# Design review: a nanobody on the aromatic face of a bacterial cold shock domain

A phenylalanine in the middle of a β-strand gives this site its character. It lies on the surface of the target, a bacterial protein with a cold shock (CSD) domain, among several other exposed aromatic rings. Domains of this family typically use such a face to bind single-stranded nucleic acids. Here the same face was the landing site for a nanobody.

Every structure and every binding outcome described below was computed; none was measured at the bench.

Target sequence: MNQGTIKRIFRDKGFGFIAADDGREVFFHRSELIGVEMEALSEGDSLTFEVIKGQKGPQAAKIKKT

Starting nanobody sequence: QVQLVETGGGLVQAGGSLRLSCAASGSISSNYYFGWFRQAPGKEREFVATISWSTGRTYYADSVKGRFTISRDNGKNMVYLQMHSLKPEDTAIYYCAADELRLAFLYGVADYWGQGTQVTVSS

Structure prediction before any mutation:
């Protein structure tokens, strides 16, 4: 289980970037959010997630707000 | 704050060369990436190239590999895009951009953008 905080969010584009606790920056898309809408998220919010390999680098999946 | 100003755009024949310049000013951090994007009429803005300010490591879009070279001059706060073997499909407004996160460039976003410079490639 990975943890991190939202570093940047682009609500109108449906994606953002997580600063993971392990030092990685990880892309996330709204389609992977569980139990929360993109519009309810803000920079600095804490998340848990899994990391999968995407075409452009690490991506978050199964994302929950903590 | 970072301010970016692009120059060097113009009209060039297919097969020709052109060098774009981006003057950076303000609070430039060593951990920034600088990059070039382009936007053709009726298309979304697309990534072209990026360079690490501190290390000089470069990354290119597949469409420009082998033809374009990004470079920087830390002493003059300049970023350059040397373009060779230009094609009509390279016609676009070219934007300089800066961000702490290289991954952001791959998704078409950045904290700082210039105003753009027009490049037109004619046959």
């Amino acid at each position: 289980m990975n943890q991190g905080t939202i570093k940047r969010i682009f609500r109108d584009k449906g994606f953002g970037f997580i600063a993971a606790d392990d030092g990685r920056e990880v892309f996330f898309h709204r389609s992977e959010l569980i139990g929360v809408e993109m519009e309810a998220l803000s920079e600095g919010d804490s998340l848990t997630f899994e990391v999968i390999k995407g075409q452009k680098g690490p991506q978050a999946a199964k994302i929950k707000k903590t | 704050q970072v301010q970016l100003v692009e120059t060097g755009g113009g009209l060039v024949q297919a097969g020709g060369s052109l060098r774009l310049s981006c003057a950076a000013s303000g609070s430039i951090s060593s951990n920034y990436y600088f990059g070039w994007f382009r936007q053709a009429p009726g298309k979304e803005r697309e990534f072209v190239a990026t360079i690490s300010w501190s290390t000089g490591r470069t990354y290119y879009a597949d469409s420009v590999k082998g033809r374009f070279t990004i470079s920087r001059d830390n002493g003059k706060n300049m970023v350059y895009l040397q373009m060779h073997s230009l094609k009509p499909e390279d016609t676009a407004i070219y934007y300089c951009a800066a961000d702490e996160l290289r991954l952001a460039f791959l998704y078409g976003v950045a904290d700082y953008w210039g105003q753009g410079t027009q490049v037109t490639v004619s046959s």

Residues are numbered sequentially along each chain as shown, not by an antibody scheme.

The central phenylalanine is the target's F17. Around it lie F10, F15 and F27, with charged residues at the edges: K7, R8 and K13 on one side of the chemistry, E25 on the other, and K56 in a nearby loop. The starting nanobody met this surface with CDR3, its longest and most variable loop. In the model, the binder's L101, L103, A104, Y107 and V109 all lay against F17. L106 covered K56 and also hydrogen-bonded to it through its backbone. At the rim, the binder's D99 and D111 formed salt bridges with R8, and E100 formed one with K7.

Each step below was compared with the current lead, meaning the best design up to that point.

## Step 1: Y107M

Y107M, a swap in CDR3 of the starting design, was predicted to make the nanobody bind the target no differently. The lead stayed as it was.

The binder's Y107 had rested against F15, F17, F27 and K56. M107 kept only F15 and F27. Nearby, L103 and A104 lost their contacts with F17, and L106 lost its backbone hydrogen bond to K56, while L103 picked up a contact with K56. On contacts alone this looks like a loss, so they don't explain the level result. Perhaps methionine, long and greasy, replaced enough of the tyrosine's nonpolar surface.

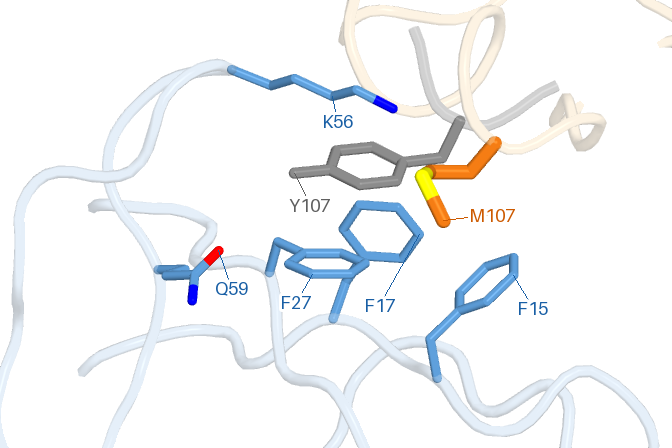
Close-up of Y107M, with the old side chain in gray, the new one in orange and the target's F15, F17, F27, K56 and Q59 in blue. Throughout, dashed lines are the polar contacts of just the one model drawn; the text goes by what most predictions agree on, which may be fewer bonds.

## Step 2: L101R and L106V

The paired L101R and L106V substitution was predicted to reduce affinity for the target by a large margin. Neither swap was carried forward.

In the lead, the binder's L101 lay against F17 and E25, and L106 sat on K56 with a backbone hydrogen bond to the same residue. The model gave no trustworthy position for either replacement, so their new contacts can't be read. A likely factor is that arginine put a charge where a greasy side chain had met an aromatic ring. The two swaps came together, so the loss can't be divided between them.

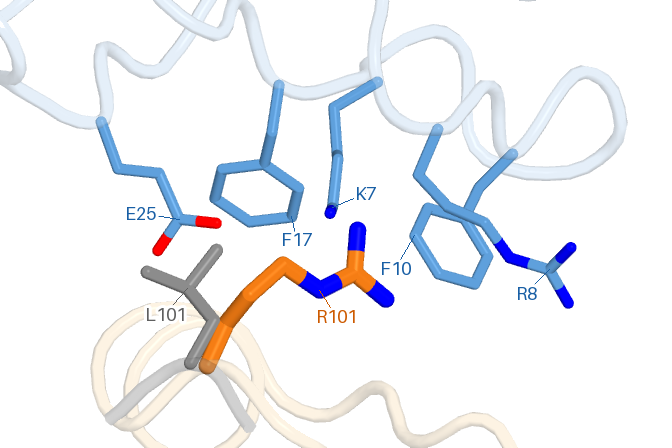
Close-up of L101R with the target's K7, R8, F10, F17 and E25.

## Step 3: L101R and A104W

Engagement of the target by the variant carrying L101R and A104W was predicted to wane, and the lead was kept.

L101 had touched F17 and E25, while the small A104 had lain against F17. The new side chains could not be placed with confidence. Tryptophan is aromatic, which might seem to suit F17, but it is also far larger than alanine, and the space there may not allow it. That remains a guess, because L101R was present too.

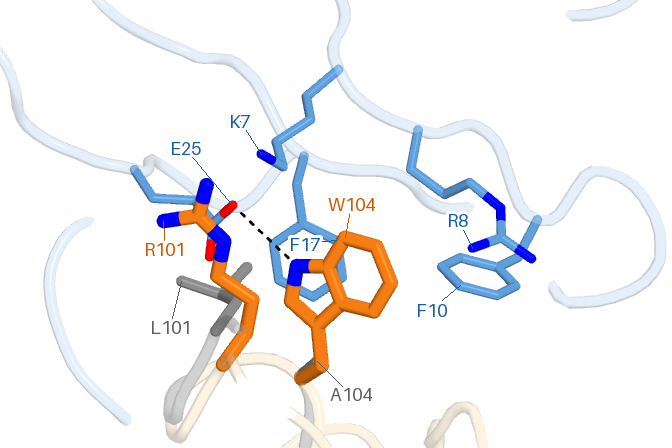
Close-up of L101R and A104W with the target's K7, R8, F10, F17 and E25.

## Step 4: L101I and R102F

With L101I and R102F on the binder, predicted affinity increased relative to the current lead. Both swaps were carried forward in a new lead.

L101 had contacted F17 and E25; I101 kept both and added K7 and R8. R102 had made no steady contact with the target, whereas F102 formed a hydrogen bond to E25 through its backbone. L103 gained a backbone hydrogen bond to E25 as well, and E100 now lay against K7. The wider set of contacts fits the gain, but the swaps arrived together and the credit can't be assigned to one. Nor does the F102 ring itself have a listed contact, since its hydrogen bond comes from the backbone.

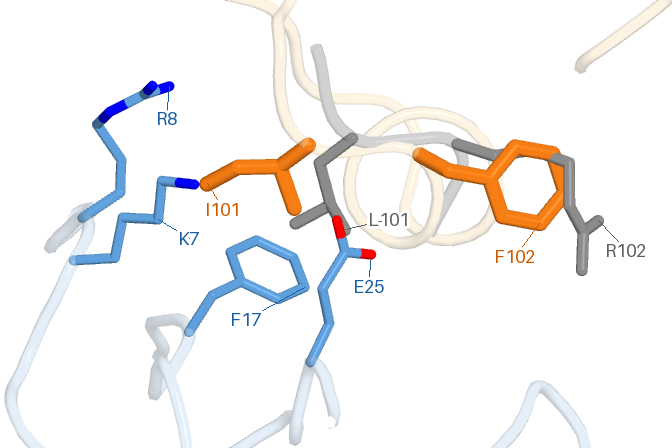
Close-up of L101I and R102F with the target's K7, R8, F17 and E25.

## Step 5: L106F

L106F was predicted to make the nanobody bind the target no differently, so the lead did not change.

The contacts agree. The binder's L106 had covered K56 and held it with a backbone hydrogen bond, and F106 did both. Leucine and phenylalanine are both large and nonpolar, which probably explains why one could stand in for the other.

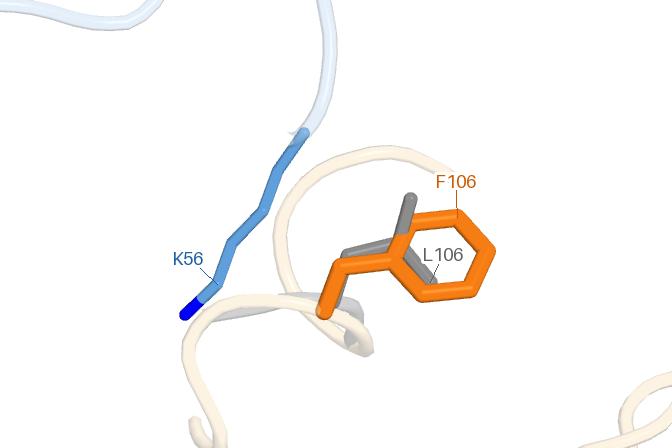
Close-up of L106F with the target's K56.

## Step 6: I101Y and L106K

The I101Y and L106K substitution was predicted to reduce affinity for the target heavily. Both positions stayed as they were in the lead.

I101 had been in contact with K7, R8, F17 and E25, and L106 with K56. Neither new side chain had a dependable modelled position. One plausible problem is charge: K106 would bring a positive group toward the target's own positive K56. How much of the loss belongs to the tyrosine is unknown.

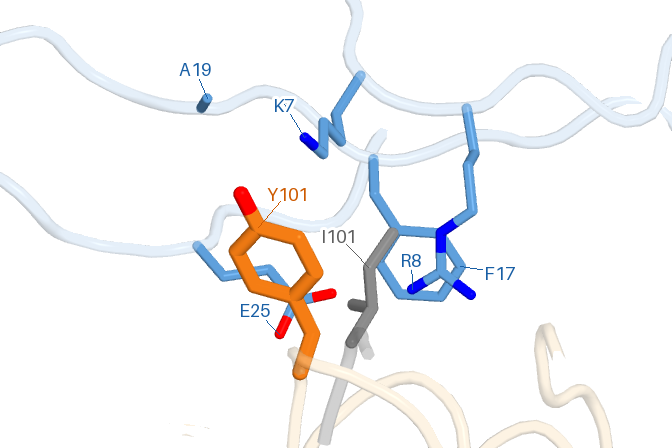
Close-up of I101Y with the target's K7, R8, F17, A19 and E25.

## Step 7: L103G

Engagement of the target by the L103G variant was predicted to wane, and L103 was retained.

This swap was made alone, so the result speaks directly about the position. In the lead, L103 lay against F17, E25, V26 and F27 and hydrogen-bonded to E25 through its backbone. G103 kept only a faint contact with F17. The disturbance also spread: E100 lost K7, F102 lost its backbone hydrogen bond to E25, and V109 lost F17. Glycine has no side chain to cover the aromatic surface, which is probably the main cost.

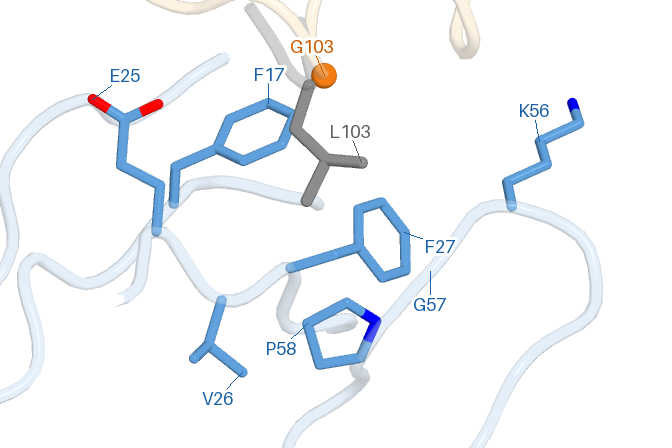
Close-up of L103G with the target's F17, E25, V26, F27, K56, G57 and P58.

## Step 8: L103D and Y107L

With L103D and Y107L on the binder, predicted affinity decreased greatly relative to the current lead, which was kept.

L103 had bridged F17, E25, V26 and F27, and Y107 had covered F15, F17, F27 and K56. The variant's own arrangement was too uncertain to interpret. Aspartate is negative, as is the target's E25, so repulsion may have added to the loss of greasy contact. Y107L can't be judged separately here.

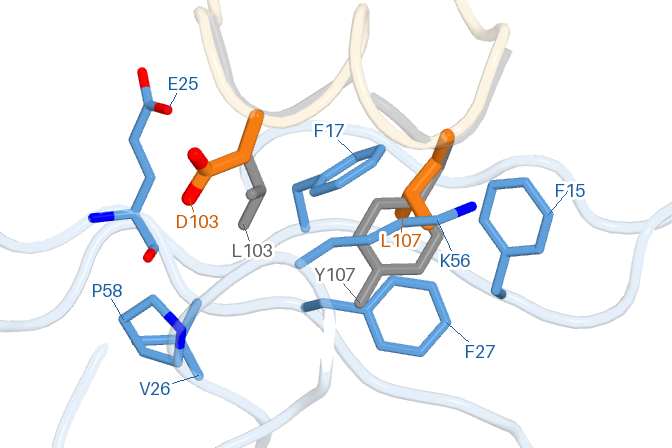
Close-up of L103D and Y107L, laid onto the earlier design's pose, with the target's F15, F17, E25, V26, F27, K56 and P58.

## Step 9: I101V and A104R

I101V and A104R together were predicted to make the nanobody bind the target much worse. The lead went on without them.

I101 had touched K7, R8, F17 and E25, and A104 had touched F17. No reliable contacts could be assigned to either replacement. Valine is only slightly smaller than isoleucine, so the more drastic change was A104R, which put a long, charged side chain in place of a small one. That makes it the likelier culprit, though the pair doesn't prove it.

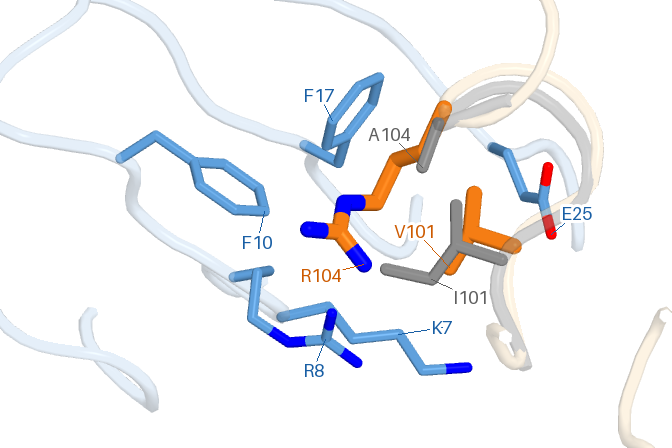
Close-up of I101V and A104R, laid onto the earlier design's pose, with the target's K7, R8, F10, F17 and E25.

## Step 10: L103P and A104R

The L103P and A104R substitution was predicted to reduce affinity for the target by a wide margin, and neither swap was kept.

L103 had supplied contacts with F17, E25, V26 and F27 plus the backbone hydrogen bond to E25, while A104 had rested on F17. The modelled placement of both new residues was unreliable. Proline is smaller than leucine and would probably cover less of the aromatic surface. A104R was again part of a poor result, but again with a partner.

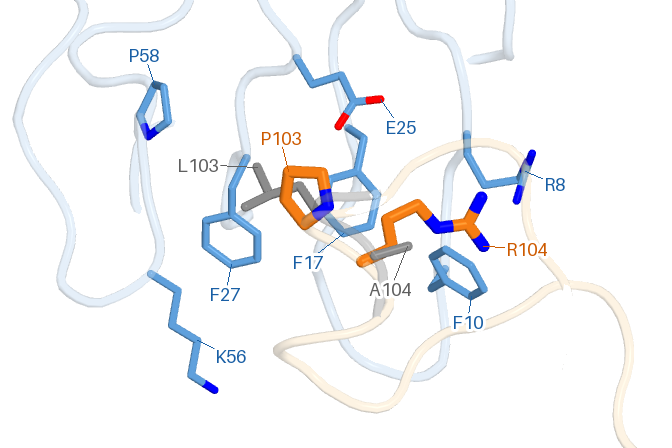
Close-up of L103P and A104R, laid onto the earlier design's pose, with the target's R8, F10, F17, E25, F27, K56 and P58.

## Step 11: F102D

Engagement of the target by the F102D variant was predicted to fall away sharply. F102 stayed in the lead.

In the lead, F102 made a backbone hydrogen bond to E25. D102 had no confidently modelled position, so the fate of that bond is unclear. The simplest inference is electrostatic: aspartate sets a negative charge close to the target's negative E25. As a lone swap, this is clear predicted evidence against aspartate here.

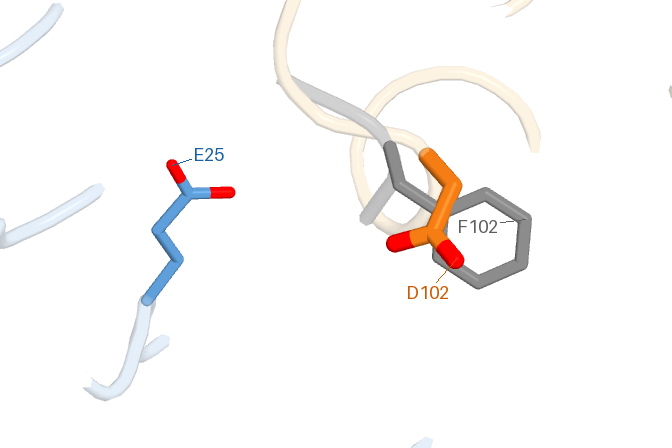
Close-up of F102D with the target's E25.

## Step 12: D99L

With D99L on the binder, predicted affinity increased relative to the current lead. L99 was carried forward.

The contacts would have suggested otherwise. D99 had formed a salt bridge with R8, and L99 replaced it with no more than a slight touch on F10. E100 also lost its contact with K7. Nothing in the listed contacts accounts for the gain. One possibility is that the salt bridge was worth little, since pairing charges means stripping water from both.

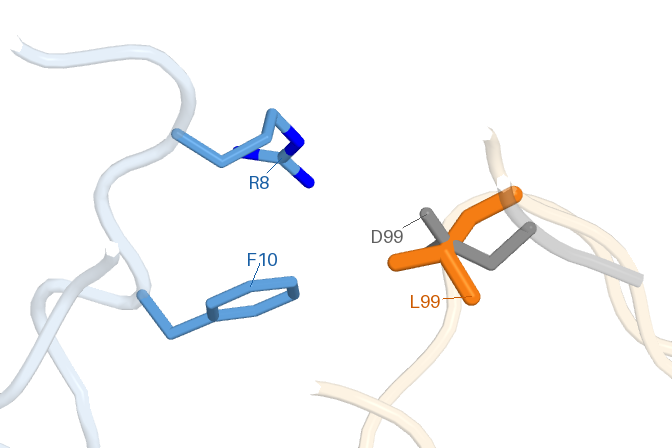
Close-up of D99L with the target's R8 and F10.

## Step 13: I101Y and A104E

I101Y and A104E were predicted to make the nanobody bind the target much worse, and the lead was unchanged.

I101 had met K7, R8, F17 and E25; A104 had met F17. The replacements had no settled position in the model. Glutamate is larger than alanine and charged, a doubtful match for an aromatic ring. I101Y had now appeared in two poor results, each time with another swap, so its own effect was still not isolated.

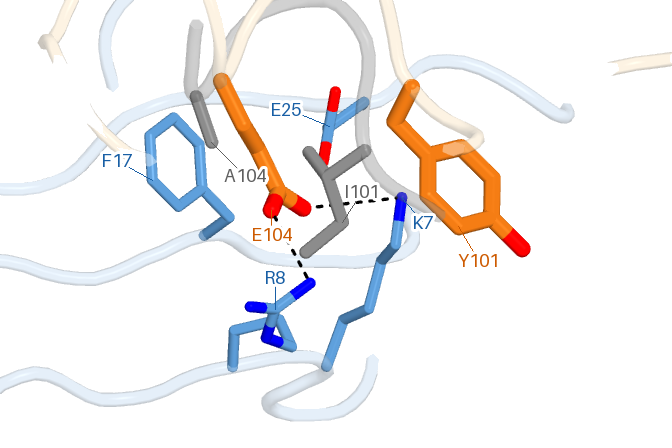
Close-up of I101Y and A104E with the target's K7, R8, F17 and E25.

## Step 14: Y107V

The Y107V substitution was predicted to reduce affinity for the target strongly. Y107 remained in the lead.

Y107 had covered F15, F17, F27 and K56. V107 could not be placed reliably, so its remaining contacts are unknown. Valine is much smaller than tyrosine and has no ring, and it probably can't span the same surface. The longer methionine had been level at this position, though in the starting design.

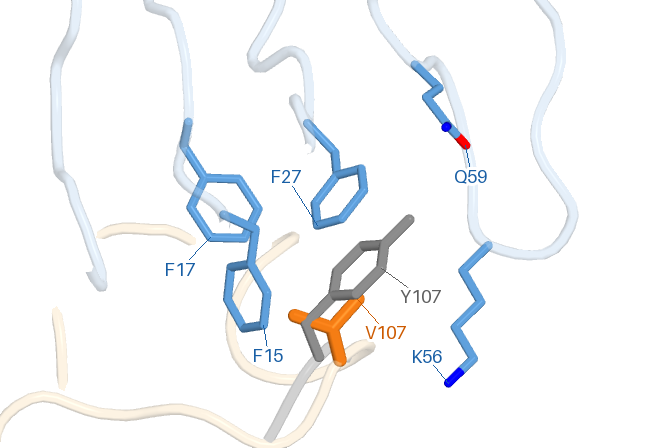
Close-up of Y107V with the target's F15, F17, F27, K56 and Q59.

## Step 15: L99G

Engagement of the target by the L99G variant was predicted to strengthen, and G99 entered the new lead.

L99 had only grazed F10, and G99 had no steady contact with the target at all. So the contacts don't show where the improvement came from. They do show that little was given up: position 99 had lost first a charge and then a greasy side chain, and the prediction improved both times.

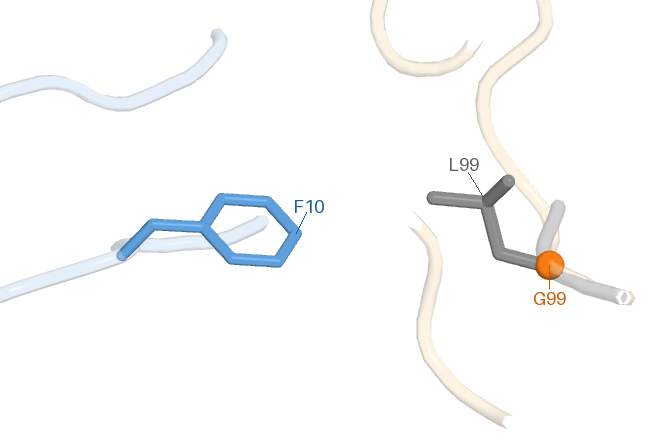
Close-up of L99G with the target's F10.

## Step 16: I101M and L106G

With I101M and L106G on the binder, predicted affinity decreased greatly relative to the current lead. Both swaps were dropped.

I101 had touched K7, R8, F17 and E25, and L106 had covered K56 while hydrogen-bonding to it through the backbone. The new contacts were too uncertain to describe. Glycine removes the whole side chain that lay over K56, a likely part of the loss, but I101M may have contributed.

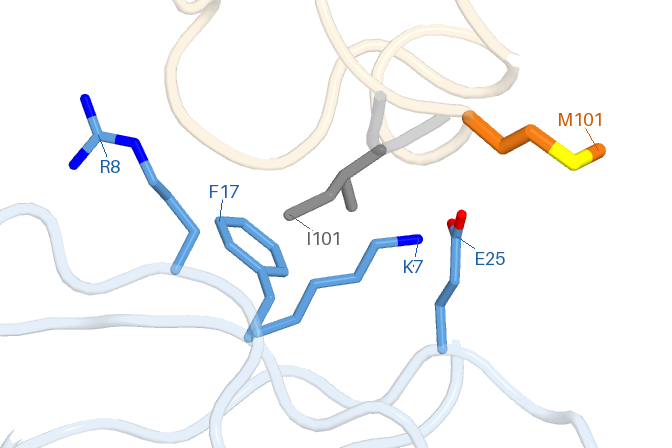
Close-up of I101M, laid onto the earlier design's pose, with the target's K7, R8, F17 and E25.

## Step 17: I101A

I101A was predicted to make the nanobody bind the target much worse, so I101 was kept.

This was a lone swap, and its contacts were readable. I101 had reached K7, R8, F17 and E25; A101 kept only F17. L106 also lost its contact with K56. E100 gained a backbone hydrogen bond to K7 and D111 gained a contact with R8, but these evidently did not compensate. Alanine is probably just too small to cover what isoleucine covered.

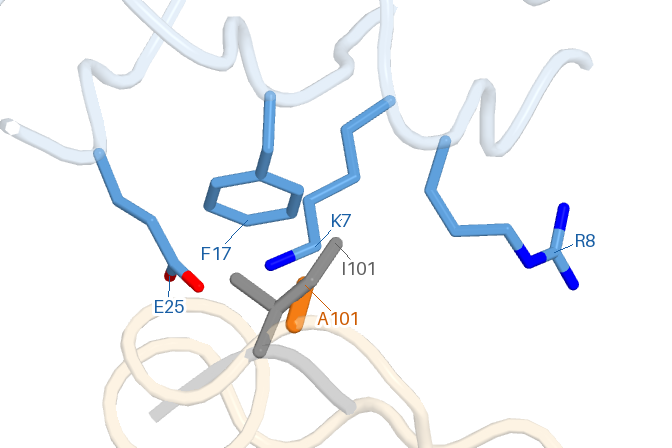
Close-up of I101A with the target's K7, R8, F17 and E25.

## Step 18: Y107V

The Y107V substitution, tried again now that position 99 was glycine, was predicted to reduce affinity for the target severely. The tyrosine stayed.

Y107 still lay against F15, F17, F27 and K56 in this lead, and once more V107 had no dependable position. The same swap had now done badly with either leucine or glycine at 99. That supports the inference that valine is too small here, whatever occupies position 99.

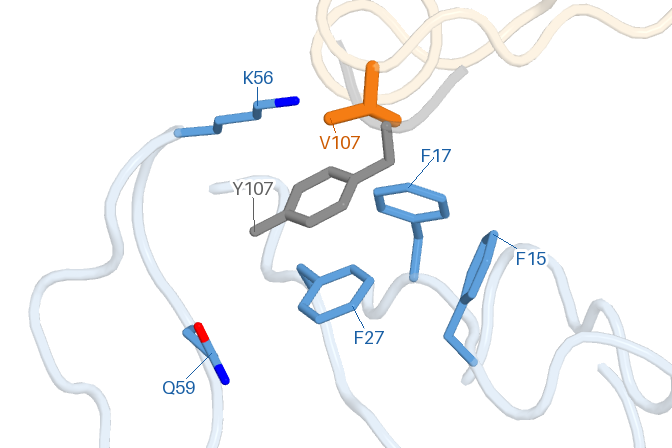
Close-up of Y107V with the target's F15, F17, F27, K56 and Q59.

## Step 19: A110F

Engagement of the target by the A110F variant was predicted to weaken drastically, and A110 was retained.

A110 had made only marginal contact with F10, and F110 did the same. The contacts therefore don't explain the size of the drop. Phenylalanine is much bulkier than alanine, so crowding is possible, but the model doesn't show it directly.

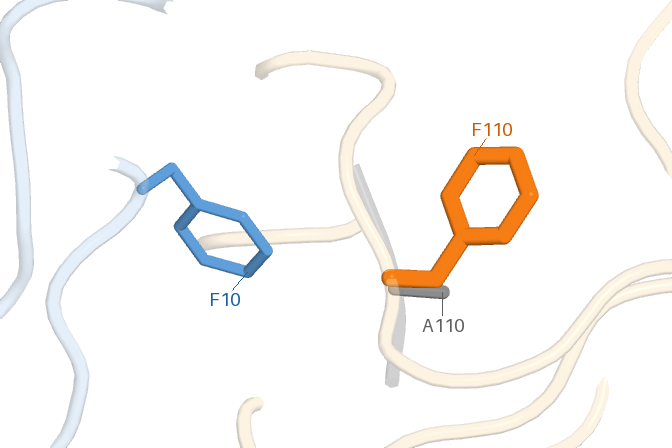
Close-up of A110F with the target's F10.

## The final design

The best design was the lead from step 15. It differs from the starting nanobody by D99G, L101I and R102F, and its predicted binding was far better than the start's. The model was confident in its interface.

Final nanobody sequence: QVQLVETGGGLVQAGGSLRLSCAASGSISSNYYFGWFRQAPGKEREFVATISWSTGRTYYADSVKGRFTISRDNGKNMVYLQMHSLKPEDTAIYYCAAGEIFLAFLYGVADYWGQGTQVTVSS

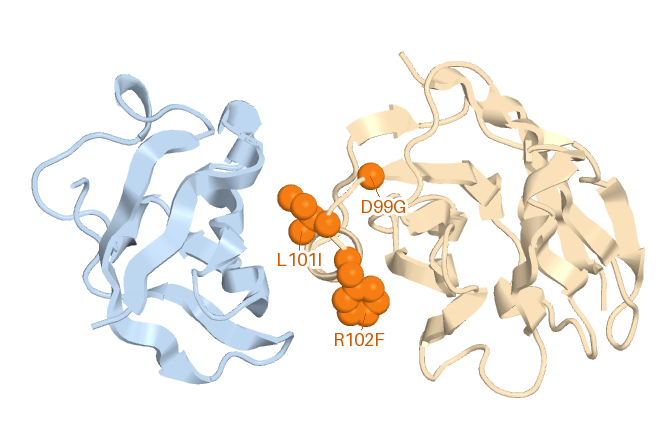
The whole final complex, with the target in pale blue, the binder in pale orange and the side chains that differ from the start as orange spheres.

## What this target wants from a binder

The predictions favor a greasy CDR3 laid over F17 and its neighbouring aromatic rings, with polar contacts at the edges.

At binder position 101, they favor isoleucine, which touches F17 and also K7, R8 and E25. Alanine alone was predicted to be far worse. Arginine, tyrosine, valine and methionine appeared only in poor pairs, so they are doubtful rather than excluded. At 103, leucine is favored for covering F17, V26 and F27; glycine alone lost ground, and aspartate and proline did badly in company.

Position 107 wants a side chain with reach. Tyrosine covers F15, F17, F27 and K56, and methionine was level in the starting design, but valine failed twice in the predictions. At 106, a large nonpolar residue over K56 is favored, with leucine and phenylalanine about equal. Valine, lysine and glycine there came only in poor combinations.

At 102, phenylalanine is part of the best design, while aspartate near E25 is best avoided. The benefit of phenylalanine itself was never separated from that of L101I. At 104, the small alanine against F17 is the safest choice: tryptophan, arginine and glutamate all appeared in losing pairs, though none was tested alone. At 110, alanine is favored over phenylalanine.

Position 99 is a caution against counting contacts. Giving up its salt bridge to R8, and then its side chain, was predicted to help each time. The binder's D111 still pairs with R8 in the final model, and V109 still lies against F10, K13, F15 and F17. Neither was varied, so their importance is inferred from contacts alone.